# Nanobody design against the HigB-1 toxin of Neisseria zoodegmatis

The target was HigB-1, a plasmid maintenance system killer protein from Neisseria zoodegmatis and the toxin of a toxin–antitoxin pair.

Target sequence: MIKSFKHKGLAIFFETGNKAGIQANHAEKLKLQLSALNRATSPRDVNAPGWQLHQLSGNLKDHWSIKVNGNWRITFRFNGNDVEVVDYQDYH

The site lay mostly near the target's N-terminus, where a loop from K3 to H7 led into a helix bearing K8, A11, I12 and E15. R77, E84 and V85 completed it.

The binder was a 125-residue nanobody, numbered here sequentially along its chain.

Starting sequence: QVQLQESGGGLVQAGGSLRLSCAASGRTSSIKAMGWFRQAPGKEREFVATILLSGGLTYYTDSVKGRFTISRDNAKNTVYLQMNSLKPDDTAVYYCAALTYAYDGPLEEDDAAYWGQGTQVTVSS

In silico complex, binder last:
């Protein structure tokens, strides 16, 4: 399950569907990806075609990334079966 | 429909300690985080501390780090603010706040869905 966010607008979107804090044209894909993260127990559970799952390096080596659209990605880490510190950023 | 009730405010000398409580009632299953703000006379309400109700992650404003500790008792739907090494600058009305999303970071007034009525903390020299 998702336990925490580092992105305020994404947290609000996840809980309420309010799009004001996200890119509005990402809403359908973010809904699918957040739903998958909330059910996920390991990184493999979010390795869908086109999502380009990969592990980050450096300071974020225990974090993972999936692609939203364009240069935008969701990043997160696992703590046991839970997903934490979910962030949403433009990686241009 | 969530009600927040603060308690534990009062008058204390500088260097002293005080413990605030905030009990949540009503439809509390929607609450994902709780925290504290404060408002000194003539100033805007400012963020103090937050705690996520799942996982227990905490975040503090810089001026209270090491002196204040936020904690929770989920069975009682209550959060606490232990305030140690109090300074005159900590004098304010302290407000409990509740959020419907789990954000790990500093809060703004607009982030809270529910507010308590406030409890006065006065720190004398």
């Amino acid at each position: 399950m998702i336990k925490s966010f580092k992105h305020k607008g994404l947290a609000i979107f996840f809980e309420t569907g309010n799009k004001a804090g996200i890119q509005a044209n990402h809403a359908e894909k973010l809904k699918l990806q957040l739903s998958a993260l909330n059910r996920a127990t390991s990184p493999r559970d979010v390795n869908a075609p086109g999502w380009q799952l990969h592990q980050l390096s450096g300071n974020l080596k225990d974090h993972w990334s999936i692609k939203v659209n364009g240069n935008w990605r969701i990043t997160f880490r696992f703590n046991g079966n839970d997903v934490e510190v979910v962030d949403y950023q433009d990686y241009h | 429909q969530v009600q927040l009730q603060e308690s534990g405010g009062g008058l204390v000398q500088a260097g002293g300690s005080l413990r605030l409580s905030c009990a949540a009632s009503g439809r509390t299953s929607s609450i994902k985080a709780m925290g504290w703000f404060r408002q000194a006379p003539g100033k805007e309400r400012e963020f103090v501390a937050t705690i996520l109700l799942s996982g227990g992650l905490t975040y503090y404003t810089d001026s209270v780090k090491g002196r204040f500790t936020i904690s929770r008792d989920n069975a009682k739907n209550t959060v606490y603010l232990q305030m140690n090494s109090l300074k005159p600058d900590d004098t304010a009305v302290y407000y409990c706040a509740a959020l419907t999303y789990a954000y790990d970071g500093p809060l703004e007034e607009d982030d809270a869905a529910y507010w308590g009525q406030g409890t006065q903390v006065t720190v004398s020299s």

All structures and binding outcomes below came from computation, not experiment.

In the starting model, the binder's CDR3 made most of the contacts. Y101 lay against target K8, A11 and I12, and Y103 against K6, H7 and K8. Binder A102 and D104 formed backbone hydrogen bonds with target F5, while D104 and D111 made salt bridges to target K6 and K8, respectively. From CDR2, L52 touched target S4 and S54 hydrogen-bonded to target K3. Each new design was built from, and compared with, the best so far, called the working design.

## L57V

Binder L57, in CDR2, grazed target S4. After L57V, predicted binding improved. The shorter valine made no persistent contact with the target, so the contacts did not explain the gain. L57V entered the working design.

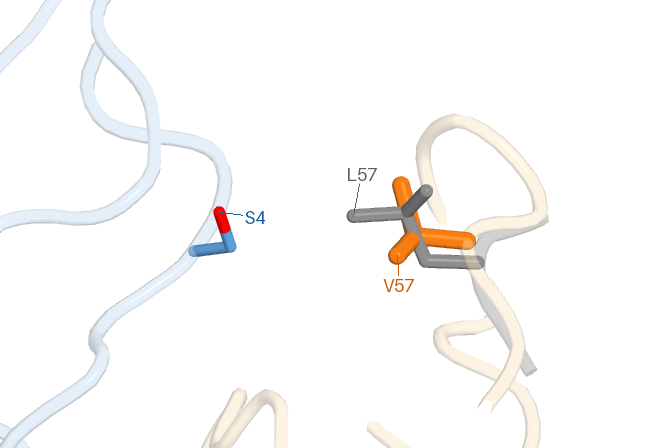
L57V beside target S4, with the old side chain gray, the new one orange and target residues blue. Here and below, any dashes link polar atoms that lie close in one sampled model; the discussion ignores those that don't recur across predictions.

## Y101R/Y103S

Binder Y101 rested on target A11 and I12, and Y103 on K6, H7 and K8. Following Y101R/Y103S, the modelled complex showed severely impaired binding, and no reliable pose emerged. Removing both rings probably cost much of the packing surface, and arginine added positive charge near a lysine-rich site. The two effects could not be separated, and both changes were dropped.

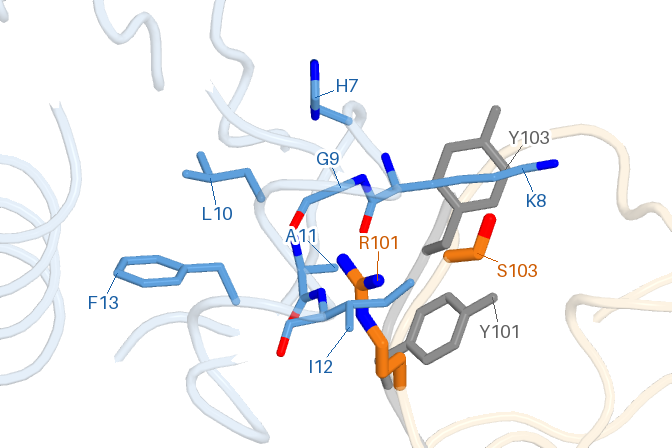
Y101R/Y103S laid onto the earlier design's pose, with target residues H7 to F13.

## L52S/Y101F

This design changed binder L52, which sat against target S4, and Y101, which covered A11 and I12. With L52S/Y101F, engagement was predicted to be impaired.

F101 reached target K8, A11, I12 and E15, but S52 only brushed K3 and S4, and the salt bridge from binder D104 to target K6 disappeared. Reduced packing by the small serine may have outweighed the phenylalanine's broader contact. The pair was set aside.

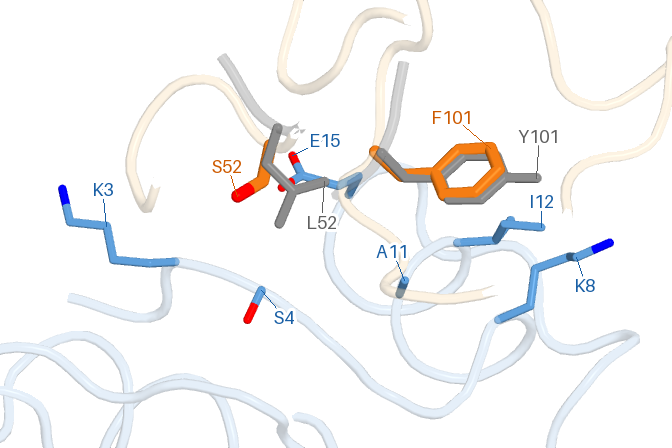
L52S/Y101F with target K3, S4, K8, A11, I12 and E15.

## K32R

Binder K32, in CDR1, made marginal contact with target E15. The sequence containing K32R was predicted to bind about as tightly as the working design. Arginine formed a salt bridge with E15, but such pairs often give little net benefit at a protein surface, since both charges must shed water. Lysine was retained.

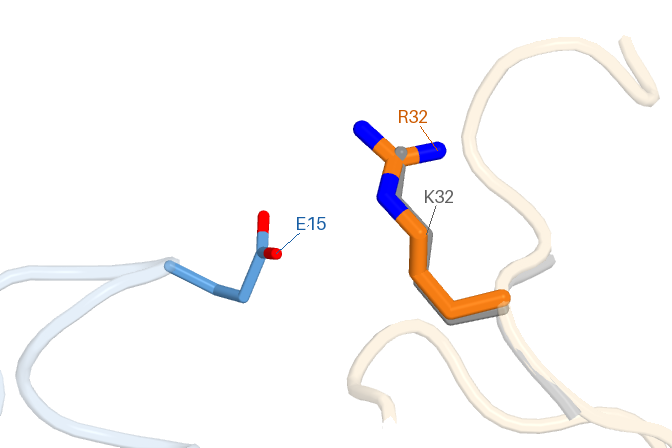
K32R beside target E15.

## Y101L

Here binder Y101, the ring over target A11 and I12, was changed alone. Predicted binding after Y101L was greatly reduced, and the binder could not be placed with confidence. Hydrophobicity alone was evidently insufficient: a branched leucine may have fitted this helix face less well than a flat ring. The change was discarded.

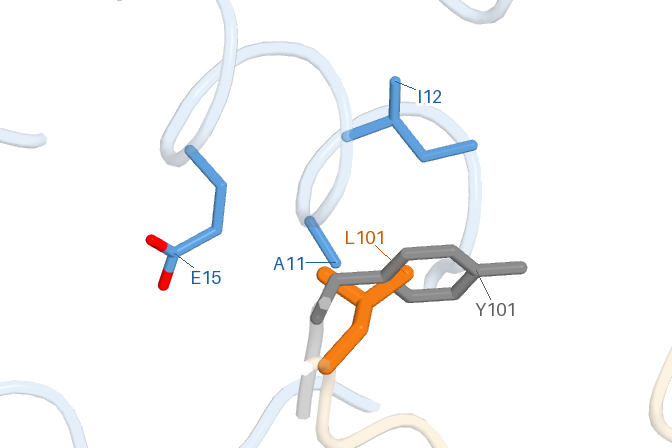
Y101L with target A11, I12 and E15.

## L52F

Binder L52 supplied CDR2's packing against target S4. Following L52F, the complex showed far poorer predicted binding and had no dependable pose. Phenylalanine is larger and more rigid than leucine, and the space beside the target loop may have been too small for it. Leucine stayed.

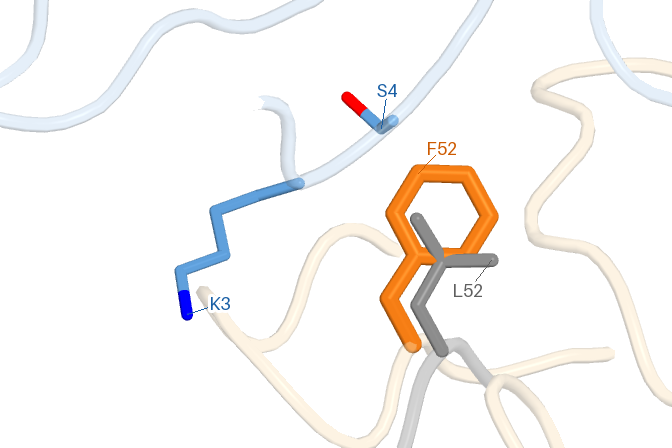
L52F near target K3 and S4.

## S54N/Y103R

Binder S54 hydrogen-bonded to target K3, while Y103 lay along K6, H7 and K8. Taking on S54N/Y103R was predicted to impair engagement severely, and the model settled on no convincing pose. Arginine between two target lysines could have been repelled, although asparagine may also have disturbed CDR2. Neither change was kept.

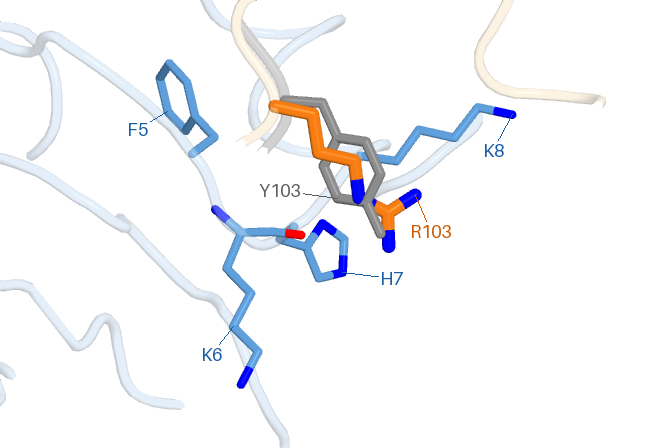
Y103R, from the S54N/Y103R design, with target F5, K6, H7 and K8.

## Y101D/D104N

Binder Y101 contacted target A11 and I12, while D104 hydrogen-bonded through its backbone to F5 and K6 and paired with the charge of K6. The sequence containing Y101D/D104N was predicted to bind much more loosely, with no trustworthy pose.

Aspartate at 101 would have put a charge beside a nonpolar patch and near target E15, a plausible cause. Asparagine also removed the charge needed for the K6 salt bridge, though its share of the loss was unknown. The working design stood.

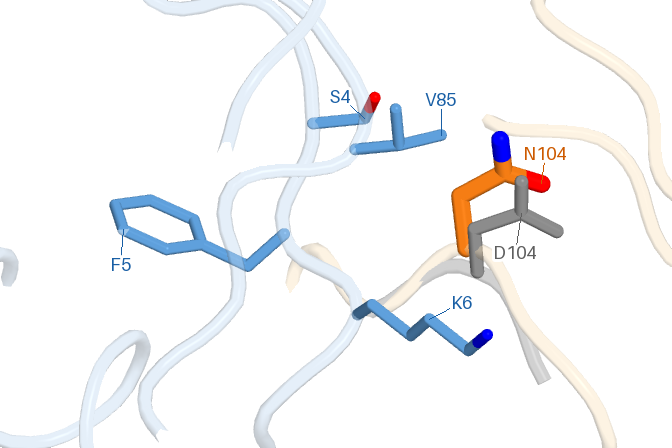
D104N, from the Y101D/D104N design, with target S4, F5, K6 and V85.

## L52I/A102Q

Binder L52 touched target S4, and A102 made a backbone hydrogen bond with target F5. After L52I/A102Q, predicted binding fell sharply.

I52 still met S4. Q102 contacted target K3 and hydrogen-bonded to E15, but its backbone bond to F5 was gone, as was the bond from binder S54 to K3. The longer side chain probably displaced the backbone pairing, and its new contacts did not appear to compensate. Both changes were rejected.

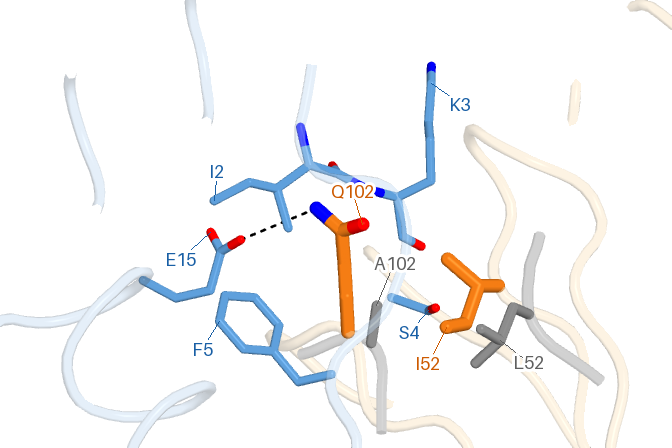
L52I/A102Q with target I2, K3, S4, F5 and E15.

## Y101F/D104I

This design changed binder Y101, on target A11 and I12, together with D104, the backbone partner of F5 and K6 and the salt-bridge partner of K6. Following Y101F/D104I, the complex showed improved predicted binding.

F101 spread across target K8, A11, I12 and E15. I104 kept the backbone bond to F5 and packed against S4, although the hydrogen bond and salt bridge to K6 were lost, along with the bond from binder S54 to target K3. Added nonpolar packing apparently outweighed these polar interactions. Neither change could be credited alone, and both joined the working design.

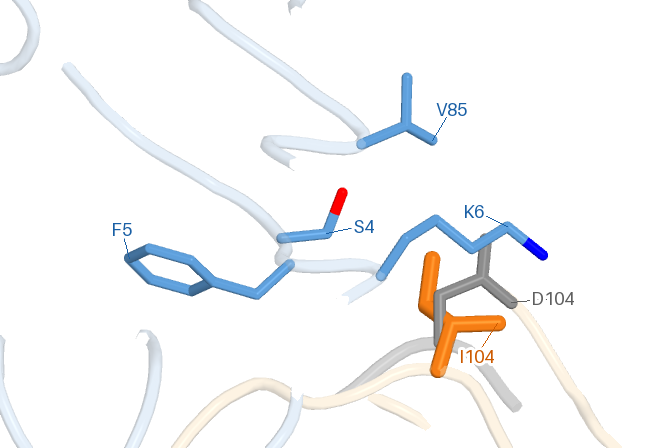
D104I, from the Y101F/D104I design, with target S4, F5, K6 and V85.

## Y103D/P106S

Binder Y103 covered target K6, H7 and K8, and P106 lightly touched K8. With Y103D/P106S, engagement was predicted to be much weaker, and no reliable pose was found. Aspartate complemented the lysines in charge but could not offer a ring's broad surface. Losing proline may also have loosened CDR3. The pair was abandoned.

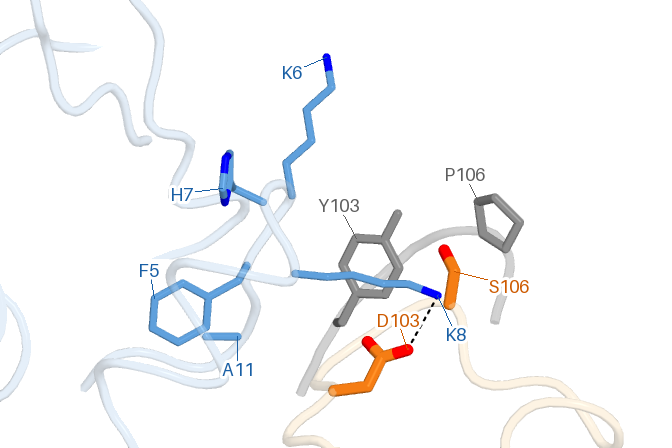
Y103D/P106S with target F5, K6, H7, K8 and A11.

## L52Y

In the working design, binder L52 now only skimmed target K3 and S4. The sequence containing L52Y was predicted to bind far more loosely. Tyrosine did pack against S4, so the contacts alone did not account for the loss. Together with L52F, the result suggested that an aromatic ring here strained the surrounding fit. Leucine again remained.

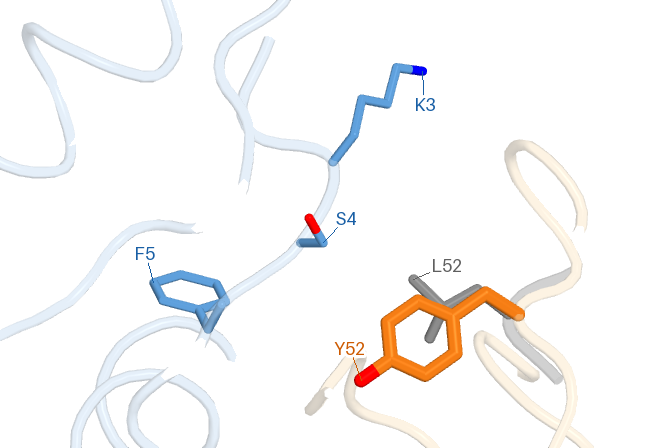
L52Y with target K3, S4 and F5.

## L52I/T100S

Binder L52 lay at the edge of target K3 and S4, and T100, in CDR3, at the edge of E15. After L52I/T100S, binding was predicted to improve. Both new residues made the same light contacts as before, leaving the gain unexplained. The result did suggest that A102Q had been the main liability in the earlier design containing L52I. Both changes were carried forward.

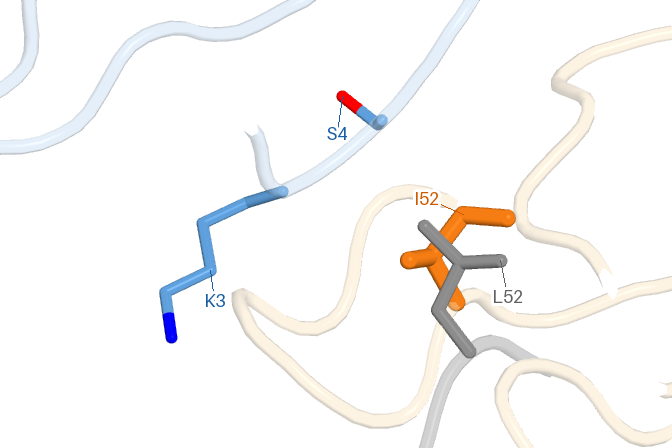
L52I, from the L52I/T100S design, near target K3 and S4.

## F101S/I104V

Binder F101 packed against target K8, A11 and I12, while I104 contacted S4 and K6 and bonded to the F5 backbone. Following F101S/I104V, the complex showed essentially unchanged predicted binding.

V104 kept the backbone bond but gave up the packing. S101 hydrogen-bonded to target E15, as did the backbone of binder A102. These bonds may have offset the lost nonpolar contact, so a ring at 101 was not the only workable option. With no clear gain, F101 and I104 stayed.

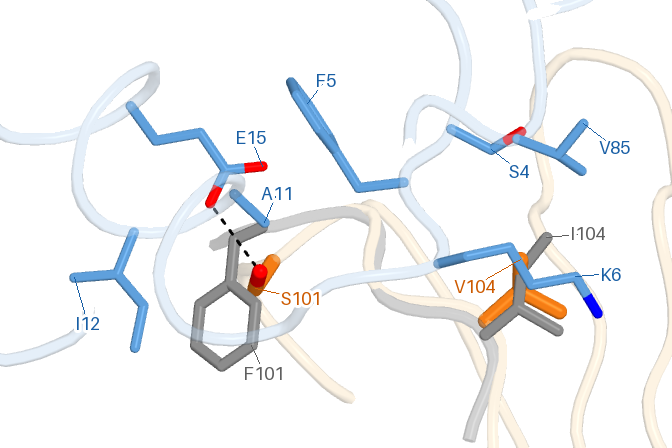
F101S/I104V with target S4, F5, K6, A11, I12, E15 and V85.

## S54G/V57L

Binder S54 by now only grazed target K3, and V57 had no lasting target contact. With S54G/V57L, which restored the original leucine, engagement was predicted to be enhanced.

G54 remained close to K3, and L57 brushed target S4, R77, E84 and V85. Since valine had earlier been favored at 57, leucine's value probably depended on its surroundings. Glycine may have let CDR2 settle differently, but that effect was not isolated. Both changes entered the working design.

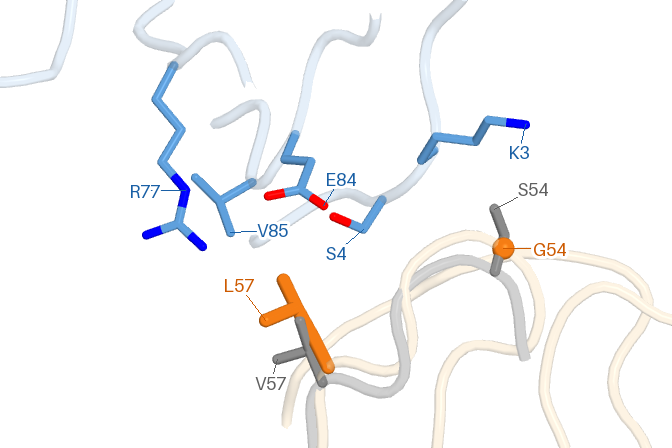
S54G/V57L with target K3, S4, R77, E84 and V85.

## G54S/I104Q

Binder G54 lightly touched target K3, and I104 lay against S4 and K6 while bonding to the F5 backbone. The sequence containing G54S/I104Q was predicted to bind more loosely.

S54 made only slight contact with K3. Q104 kept the F5 bond, packed on K6 and gained a backbone hydrogen bond to it, but no longer met S4. Either the lost nonpolar packing or the loss of glycine's flexibility could have been responsible. Neither change was adopted.

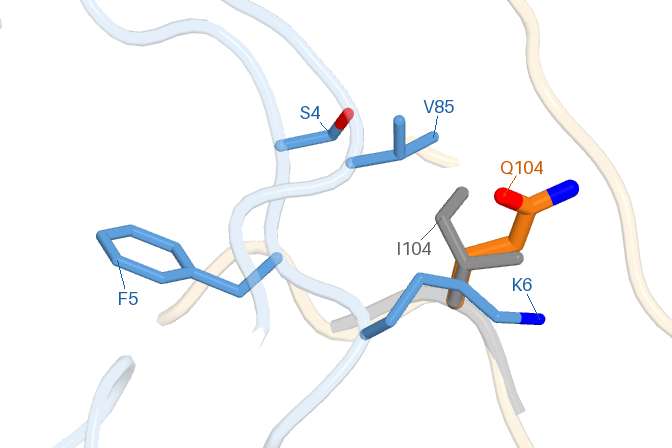
I104Q, from the G54S/I104Q design, with target S4, F5, K6 and V85.

## The final design

The best design was the one produced by S54G/V57L. It differed from the start by L52I/S54G/T100S/Y101F/D104I, had a confidently modelled interface, and was predicted to bind far better.

Final sequence: QVQLQESGGGLVQAGGSLRLSCAASGRTSSIKAMGWFRQAPGKEREFVATIILGGGLTYYTDSVKGRFTISRDNAKNTVYLQMNSLKPDDTAVYYCAALSFAYIGPLEEDDAAYWGQGTQVTVSS

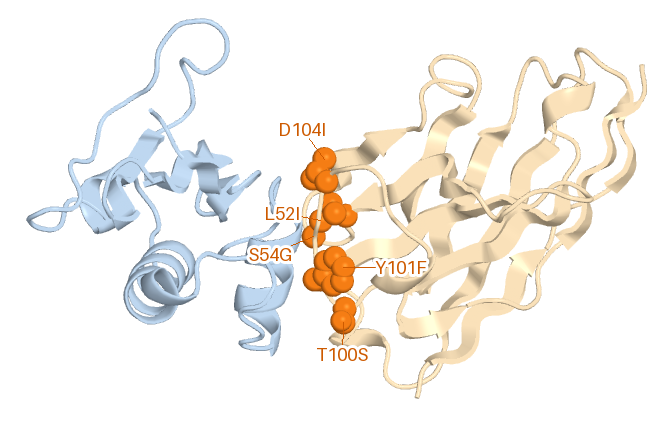
The final complex, with the target pale blue, the binder pale orange and side chains that differ from the start as orange spheres.

## What the target wants from a binder

The predictions favored a CDR3 that paired with the backbone of target F5 through binder positions 102 and 104, with side chains packed on either side. Position 102 appeared best kept small, as alanine. At 104, isoleucine against target S4 and K6 served well, and the K6 salt bridge was dispensable. Tyrosine at 103 covered target K6 to K8, and every design replacing it fared far worse, though always with a second change. At 101, the predictions favored phenylalanine on the target helix, with serine bonded to E15 a comparable option alongside V104.

Around this core, the favored design kept binder D111 paired with target K8 and binder K32 against E15, where an arginine salt bridge added no clear benefit. In CDR2, it used a medium-sized aliphatic residue at 52 and glycine at 54 together with leucine at 57.

The predictions argued against aromatic rings at 52 and leucine at 101. Less directly, they disfavored charged residues at 101 or 103 and a long side chain at 102 that sacrificed the backbone pairing.